Substitutions in a minibinder against bacteriohemerythrin

The target is bacteriohemerythrin from Pseudomonadota, a member of a family of oxygen-binding iron proteins. Its site is a helical surface that mixes nonpolar, acidic and basic side chains.

Target sequence: MADSDSIQWNDTMLTGVDEMDVQHHILVDTLIDANARLTDDANDPLFEQITRDLLAYAIYHFDTEEQLMMRYGYAAKAPEEAERHLNQHRRFSDRVVAMRNEARAGKPGSREALLTFLRDWLINHILTTDKELGRFVLSATAKP

Starting binder, 72 residues: PPYDRDILPRLFRKSVDIDPKFVVEFVQDRFEKGLVDEKDKEELKKYIKRLSKSNSPKSRKAAKELKRILNQ

Predicted starting complex, target first:
């Protein structure tokens, strides 16, 4: 059992970039709601709806970050970081689609595995890779 | 979930990195909920055209599905 691993929005998740922080807060709240609503007795349509909507919002958010990368020239100035970040976005989307297919096929434990993956991956991405981008954006927009 | 109004245009922009079957699922759901406006339909038509020209049979199949959804 994980100790008090319920996700709560908190200031350690802030990147300092307003558009990212607003969307990160929405993602975290959506994850919390998904975990509360998708208990063992959740029906198949509810599970499909919630995980579909979560993936769609994550993709929406990734687009915001990729637009920030283009606006401030992230690929030119930090090419390895930019490539890693874009690859993470692609890998996440592919993995969630694959795990949704496993859940549809009735693989035992697949629903809990998908919800755990969504939570763990998104929180880690927000706390690490998105903070890297946030620091870059803040540096690019700061002026004395 | 708290989507902004432009979720469909954004999804279509990112579509090269996303399984087109997921895009079909999401679009179908938005039509069923009455959440597709005329601007969204215009963007969907552009996306269908792009998928129809793809070398991927999966993408061409998705284009046919999206055409059916758009016309029902």

Nothing here is measured in a lab: structures and outcomes alike are computed. Every substitution is in the binder, and each mutant is compared with the parent, meaning the best design so far.

What happens on changing Lys21 to Glu, in the binder's second helix?

Prediction: Computed binding goes up, and this mutant becomes the parent. Neither side chain makes a lasting contact with the target, so direct contacts do not explain the gain. Nearby binder Glu25 pairs with target Arg100 and Arg104, and a negative charge may suit that basic neighbourhood better than a positive one.

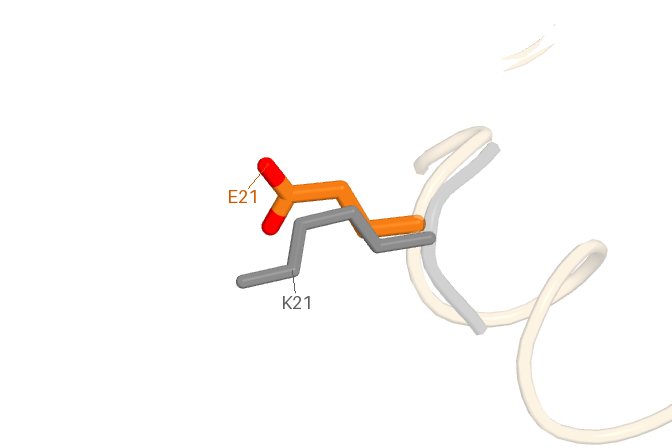
Lys21 to Glu, with the old side chain gray and the new one orange; target residues, blue in close-ups, are too distant to appear here. These views use one predicted model apiece and draw its polar contacts as dashes; the text goes by what most predictions agree on, which may be fewer bonds.

What about Asp6 to Gln, in the first helix?

Prediction: The substitution is predicted to be neutral, and the parent stays. Asp6 only grazes target Tyr60, and Gln6 has no stable partner, so there seems to be little interaction here to lose.

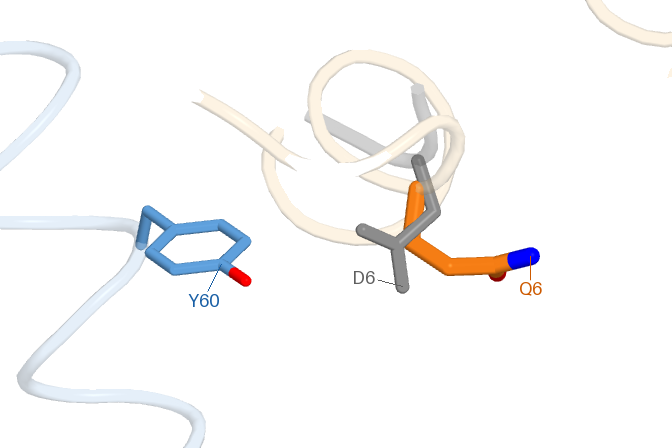
Asp6 to Gln, beside target Tyr60.

How does the binder fare with Arg10 to Leu, Glu25 to Gln and Phe26 to Trp?

Prediction: The combination is predicted to be highly damaging. In the parent, Arg10 of the first helix lies against target Tyr60, forms a salt bridge with Asp63, and hydrogen bonds to Thr64 and the Tyr60 backbone. On the binder's second helix, Glu25 pairs with target Arg52, Arg100 and Arg104, while Phe26 rests on target Arg52 and Ala56. The mutant cannot be placed reliably on the target. Removing charges from both helices is a plausible cause, though the bulkier Trp could also contribute.

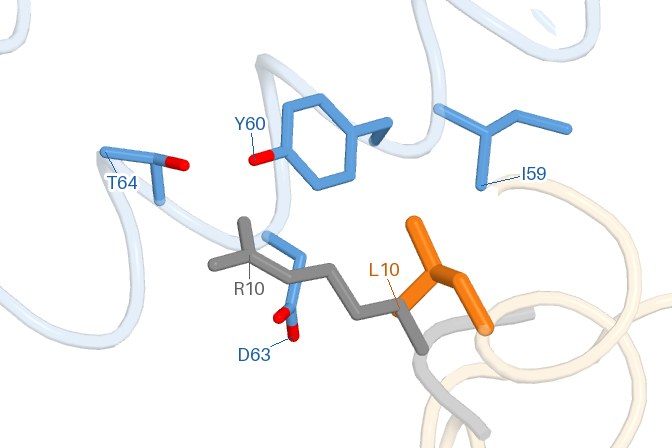
Arg10 to Leu, with target Ile59, Tyr60, Asp63 and Thr64.

What follows from Asp19 to Pro, Phe26 to Tyr and Leu35 to Lys?

Prediction: Together they are predicted to be beneficial, and all three are carried forward. In the loop after the first helix, Asp19 touches target Val97, whereas Pro19 also reaches target Ser93. Proline offers a nonpolar ring and may stiffen the loop. Tyr26 keeps the contacts of Phe26, and loop position 35 stays out of the interface. Binder Glu21 now meets target Val97, and binder Phe22 meets target Ala56. Fuller packing may explain the gain, but no single substitution can be credited.

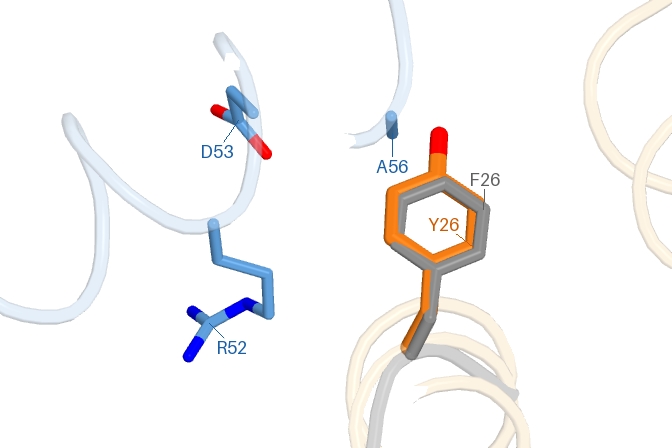
Phe26 to Tyr, with target Arg52, Asp53 and Ala56.

What if two side chains are shortened, Ile7 to Val and Glu21 to Asp?

Prediction: Computed binding goes down. Val7, in the first helix, still sits against target Ala56 and Tyr60 as Ile7 does. Glu21 leans on target Val97, but Asp21 only brushes Val97 and neighbouring Asn101. Charge is unchanged, so lost reach at either position is the likelier reason.

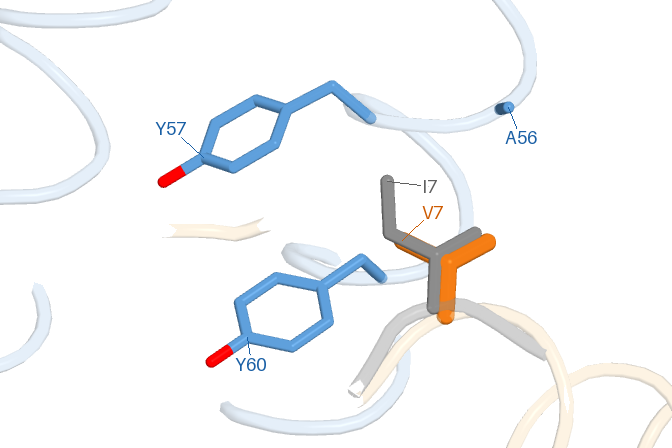
Ile7 to Val, with target Ala56, Tyr57 and Tyr60.

What is the effect of Arg13 to Asn, Ile18 to Leu and Glu25 to Trp?

Prediction: This mutant is predicted to be strongly deleterious. Asn13 loses the salt bridge that Arg13 makes from the first helix to target Asp63, while Leu18 keeps the loop in touch with target Ile59. Trp25 lies against target Arg52, Leu55 and Arg100, but cannot form the salt bridges of glutamate. Binder Phe22 also loses contact with target Arg52 and Val97. The large ring appears not to make up for the lost charge pairs.

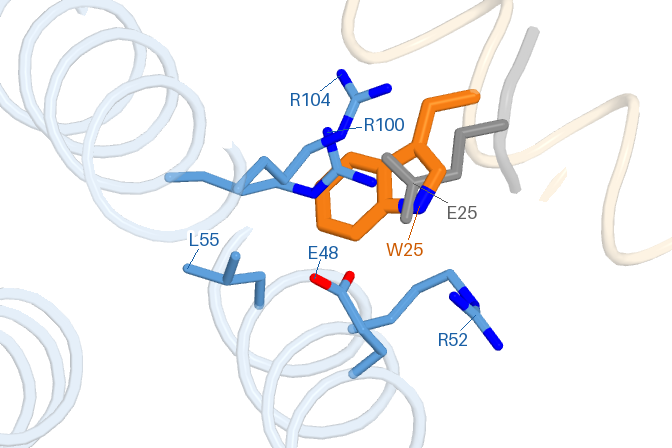
Glu25 to Trp, with target Glu48, Arg52, Leu55, Arg100 and Arg104.

How do Asp17 to Asn, Phe22 to Met and Asp29 to Thr act together?

Prediction: Computed binding goes down sharply, and the mutant's position on the target is uncertain. In the parent, Phe22 reaches from the second helix to target Arg52, Leu55, Ala56, Ile59 and Val97, a largely nonpolar patch that flexible methionine may fill less well. Binder Asp17 and Asp29 form salt bridges with target Arg90 and Arg52 respectively, which their uncharged replacements cannot do. Any of these changes could matter.

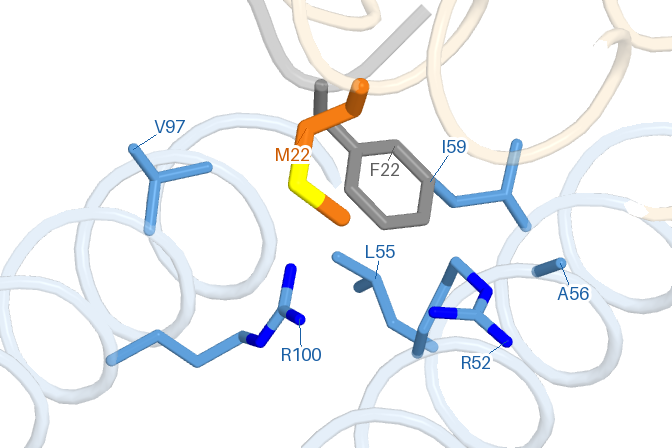
Phe22 to Met, with target Arg52, Leu55, Ala56, Ile59, Val97 and Arg100.

What happens when Asp6 to Gln is paired with Leu11 to Val, also in the first helix?

Prediction: The pair is predicted to be advantageous and enters the parent. Both positions make lighter contact than before, Gln6 with target Tyr60 and Val11 with target Ile59. Elsewhere, binder Ile7 gains contact with target Tyr57, binder Arg13 meets target Gln67, and binder Glu21 hydrogen bonds to target Asn101. The smaller valine may let the helix settle differently. Asp6 to Gln alone has little effect, but that result comes from an earlier parent, so the credit remains uncertain.

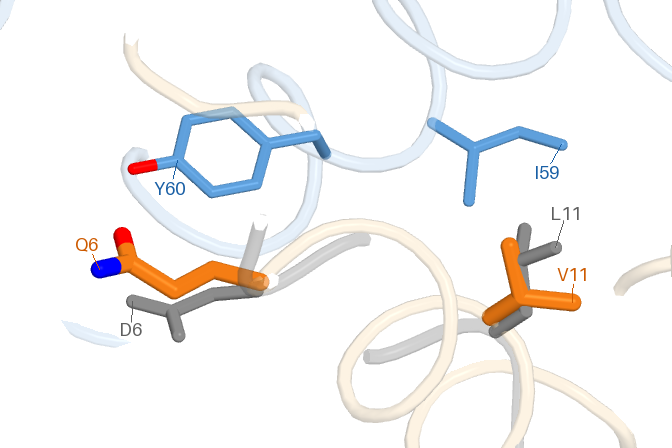
Asp6 to Gln and Leu11 to Val, with target Ile59 and Tyr60.

What comes of Arg10 to Gly with Ile18 to Val?

Prediction: These substitutions are predicted to be damaging. With no side chain, Gly10 only skims target Tyr60 and Asp63, and the arginine's salt bridge and hydrogen bonds vanish. Glycine also tends to destabilize helices. Val18 still touches target Ile59, so position 10 shows the more obvious loss, although it is not tested alone.

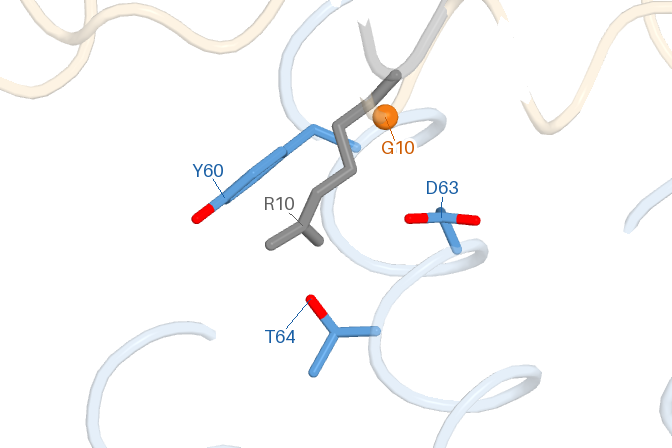
Arg10 to Gly, with target Tyr60, Asp63 and Thr64.

And Ile18 to Val with Lys39 to Phe, in the third helix?

Prediction: Computed binding goes down. Neither residue at position 39 engages the target, and Val18 remains on target Ile59. However, binder Tyr3, Ile7 and Arg13 lose their respective contacts with target Ile26, Tyr57 and Gln67. The shorter loop side chain may shift how the binder sits, or Phe39 may affect its fold.

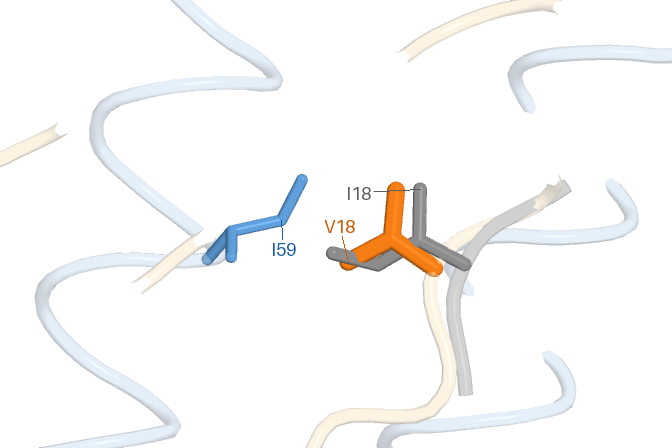
Ile18 to Val, beside target Ile59.

What do Arg5 to Lys and Leu66 to Ile do, in the first and fourth helices?

Prediction: They are predicted to be deleterious. Neither position holds a lasting contact with the target before or after, so the contacts offer no explanation. Even conservative substitutions outside the interface can carry a computed cost.

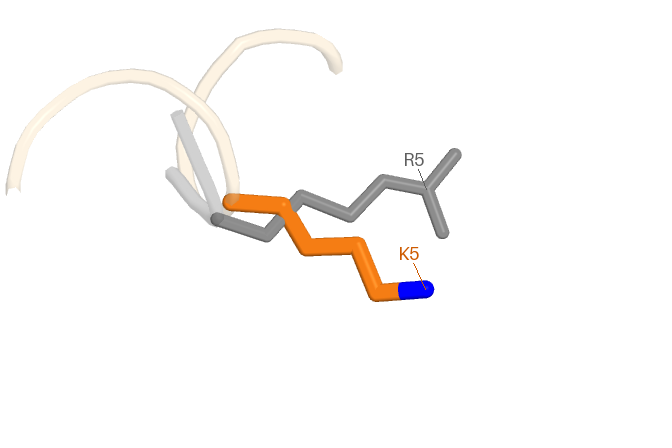
Arg5 to Lys, with no target residue near enough to draw.

How does a mutant with Pro1 to Ser, Ile18 to Val and Lys67 to Leu compare?

Prediction: Its computed binding is lower than the parent's. Positions 1 and 67 have no steady target partner in either design. Val18 keeps target Ile59, but binder Lys14 comes away from target Ile59 and Phe62, despite new contacts nearby with target Asp63. Val18 has now appeared in three poorer mutants, which suggests a preference for isoleucine, though other substitutions accompany it each time.

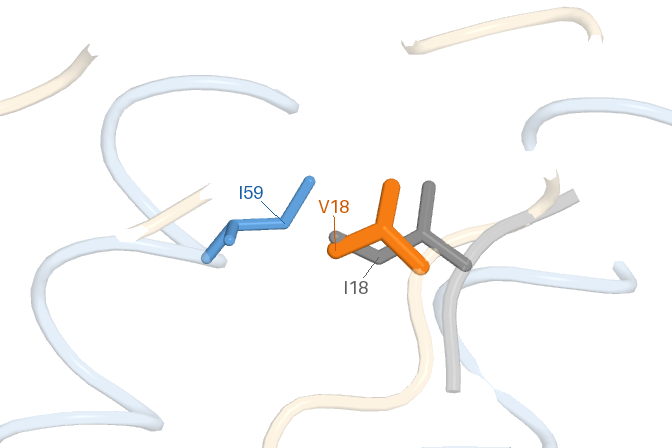
Ile18 to Val in this mutant, with target Ile59.

What results from Gln6 to Trp and Arg10 to Asn?

Prediction: The pair is predicted to be severely damaging. Trp6 does not keep even the faint contact of Gln6 with target Tyr60. Asn10 still rests on that ring, but loses the hydrogen bonds to its backbone and to target Thr64, along with the salt bridge to target Asp63. A short polar side chain seems unable to stand in for arginine's length and charge.

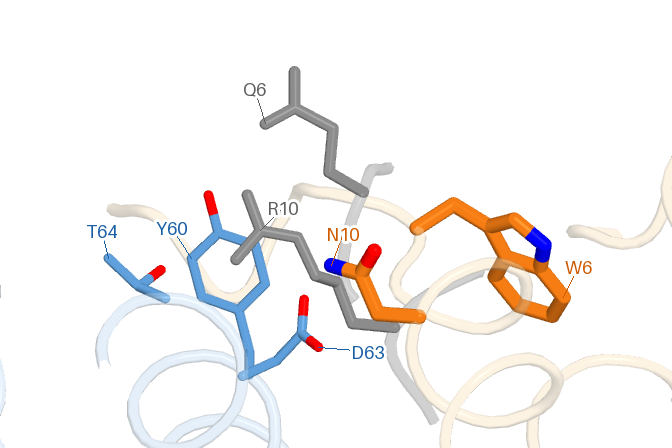
Arg10 to Asn and Gln6 to Trp, with target Tyr60, Asp63 and Thr64.

What about Arg10 to Lys, Arg13 to Glu and Asp29 to Asn?

Prediction: Computed binding falls steeply. Lys10 preserves the contact with target Tyr60 and the salt bridge to target Asp63, but not the arginine's hydrogen bonds. Glu13 loses target Asp63 and Gln67 and brings negative charge toward an acidic surface. Asn29 still touches target Arg52, without the salt bridge. Poorer charge matching probably contributes, and the cost of lysine alone is unknown.

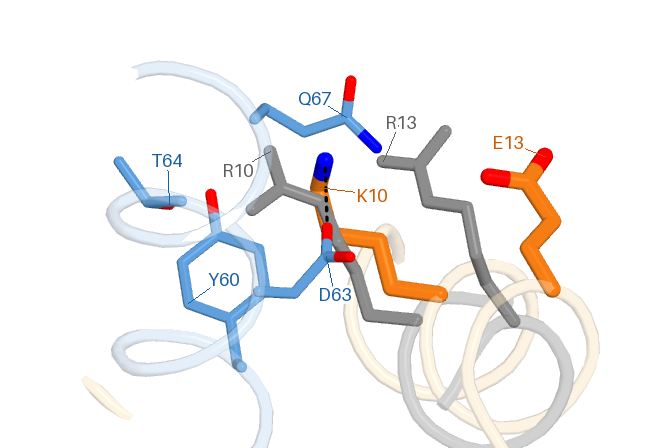
Arg10 to Lys and Arg13 to Glu, with target Tyr60, Asp63, Thr64 and Gln67.

What is the outcome of Pro19 to Ile, Glu21 to Asp and Glu25 to Gln?

Prediction: The set is predicted to be highly deleterious. Ile19 keeps target Val97 but loses Ser93, and the shorter Asp21 no longer holds target Val97 or Asn101. Gln25 hydrogen bonds to target Arg100, in place of salt bridges to Arg52, Arg100 and Arg104. Each substitution thins the contacts with the same stretch of the target, so they may share the cost.

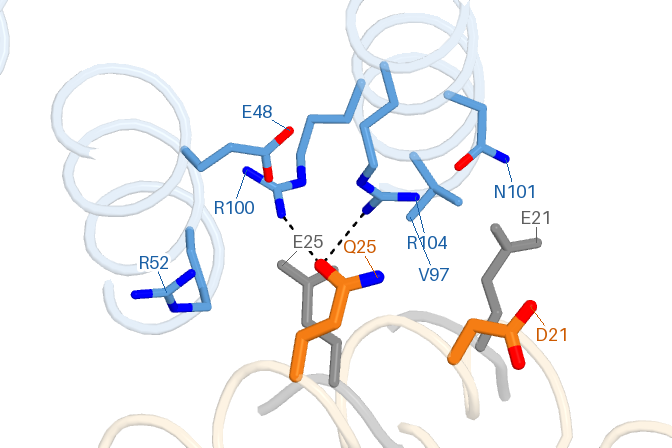
Glu25 to Gln and Glu21 to Asp, with target Glu48, Arg52, Val97, Arg100, Asn101 and Arg104.

How does the binder respond to Val11 to Leu, Glu21 to Gln and Lys49 to Asp?

Prediction: Computed binding goes down by a large margin. Leu11 restores fuller contact with target Ile59, while Gln21 loses target Val97 and Asn101. Position 49, in the third helix, stays clear of the target. Elsewhere, binder Arg13, Lys14 and Asp17 lose packing against target Gln67, Phe62 and Arg90 respectively. This fits a preference for Val11 and Glu21 in the binder, although the charge reversal at 49 could also matter.

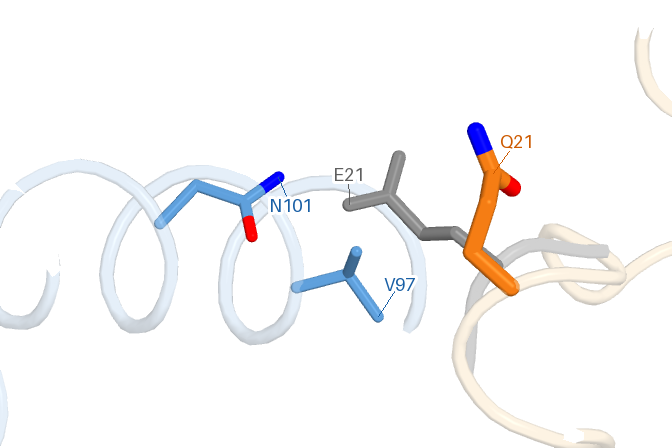
Glu21 to Gln, with target Val97 and Asn101.

Which design is best overall?

It is the parent carrying Asp6 to Gln, Leu11 to Val, Asp19 to Pro, Lys21 to Glu, Phe26 to Tyr and Leu35 to Lys. Its predicted binding is far better than the starting design's, and its interface is modelled with confidence.

Final sequence: PPYDRQILPRVFRKSVDIPPEFVVEYVQDRFEKGKVDEKDKEELKKYIKRLSKSNSPKSRKAAKELKRILNQ

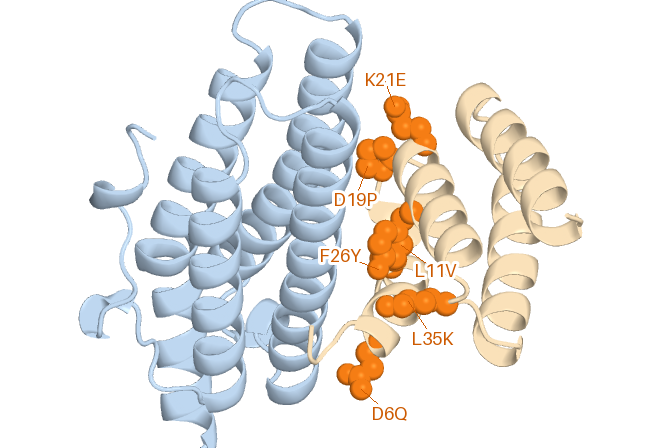
The whole final complex, with the target pale blue, the binder pale orange and side chains that differ from the start as orange spheres.

What does this target want from a binder?

The predictions favor a nonpolar centre flanked by matched charges. At the centre, binder Phe22 covers target Leu55, Ala56, Ile59 and Val97, supported by binder Ile18, Pro19 and Tyr26, with a compact Val at 11. Binder Tyr3 and Ile7 extend the packing to target Tyr57 and Tyr60.

On one flank, target Asp63 and Glu66 are met by long basic side chains at binder positions 10, 13 and 14, with Arg10 supplying hydrogen bonds that Lys and Asn do not reproduce. On the other, target Arg52, Arg100 and Arg104 are met by acids at binder positions 25 and 29. Binder Asp17 pairs with target Arg90, and binder Glu21 has the length to reach target Val97 and Asn101.

The predictions disfavor mutants that neutralize or reverse these charges, replace binder Phe22, or shorten binder Ile7, Ile18 or Glu21. Only Lys21 to Glu shows a predicted gain by itself, so the other preferences are inferences from contacts and combined substitutions.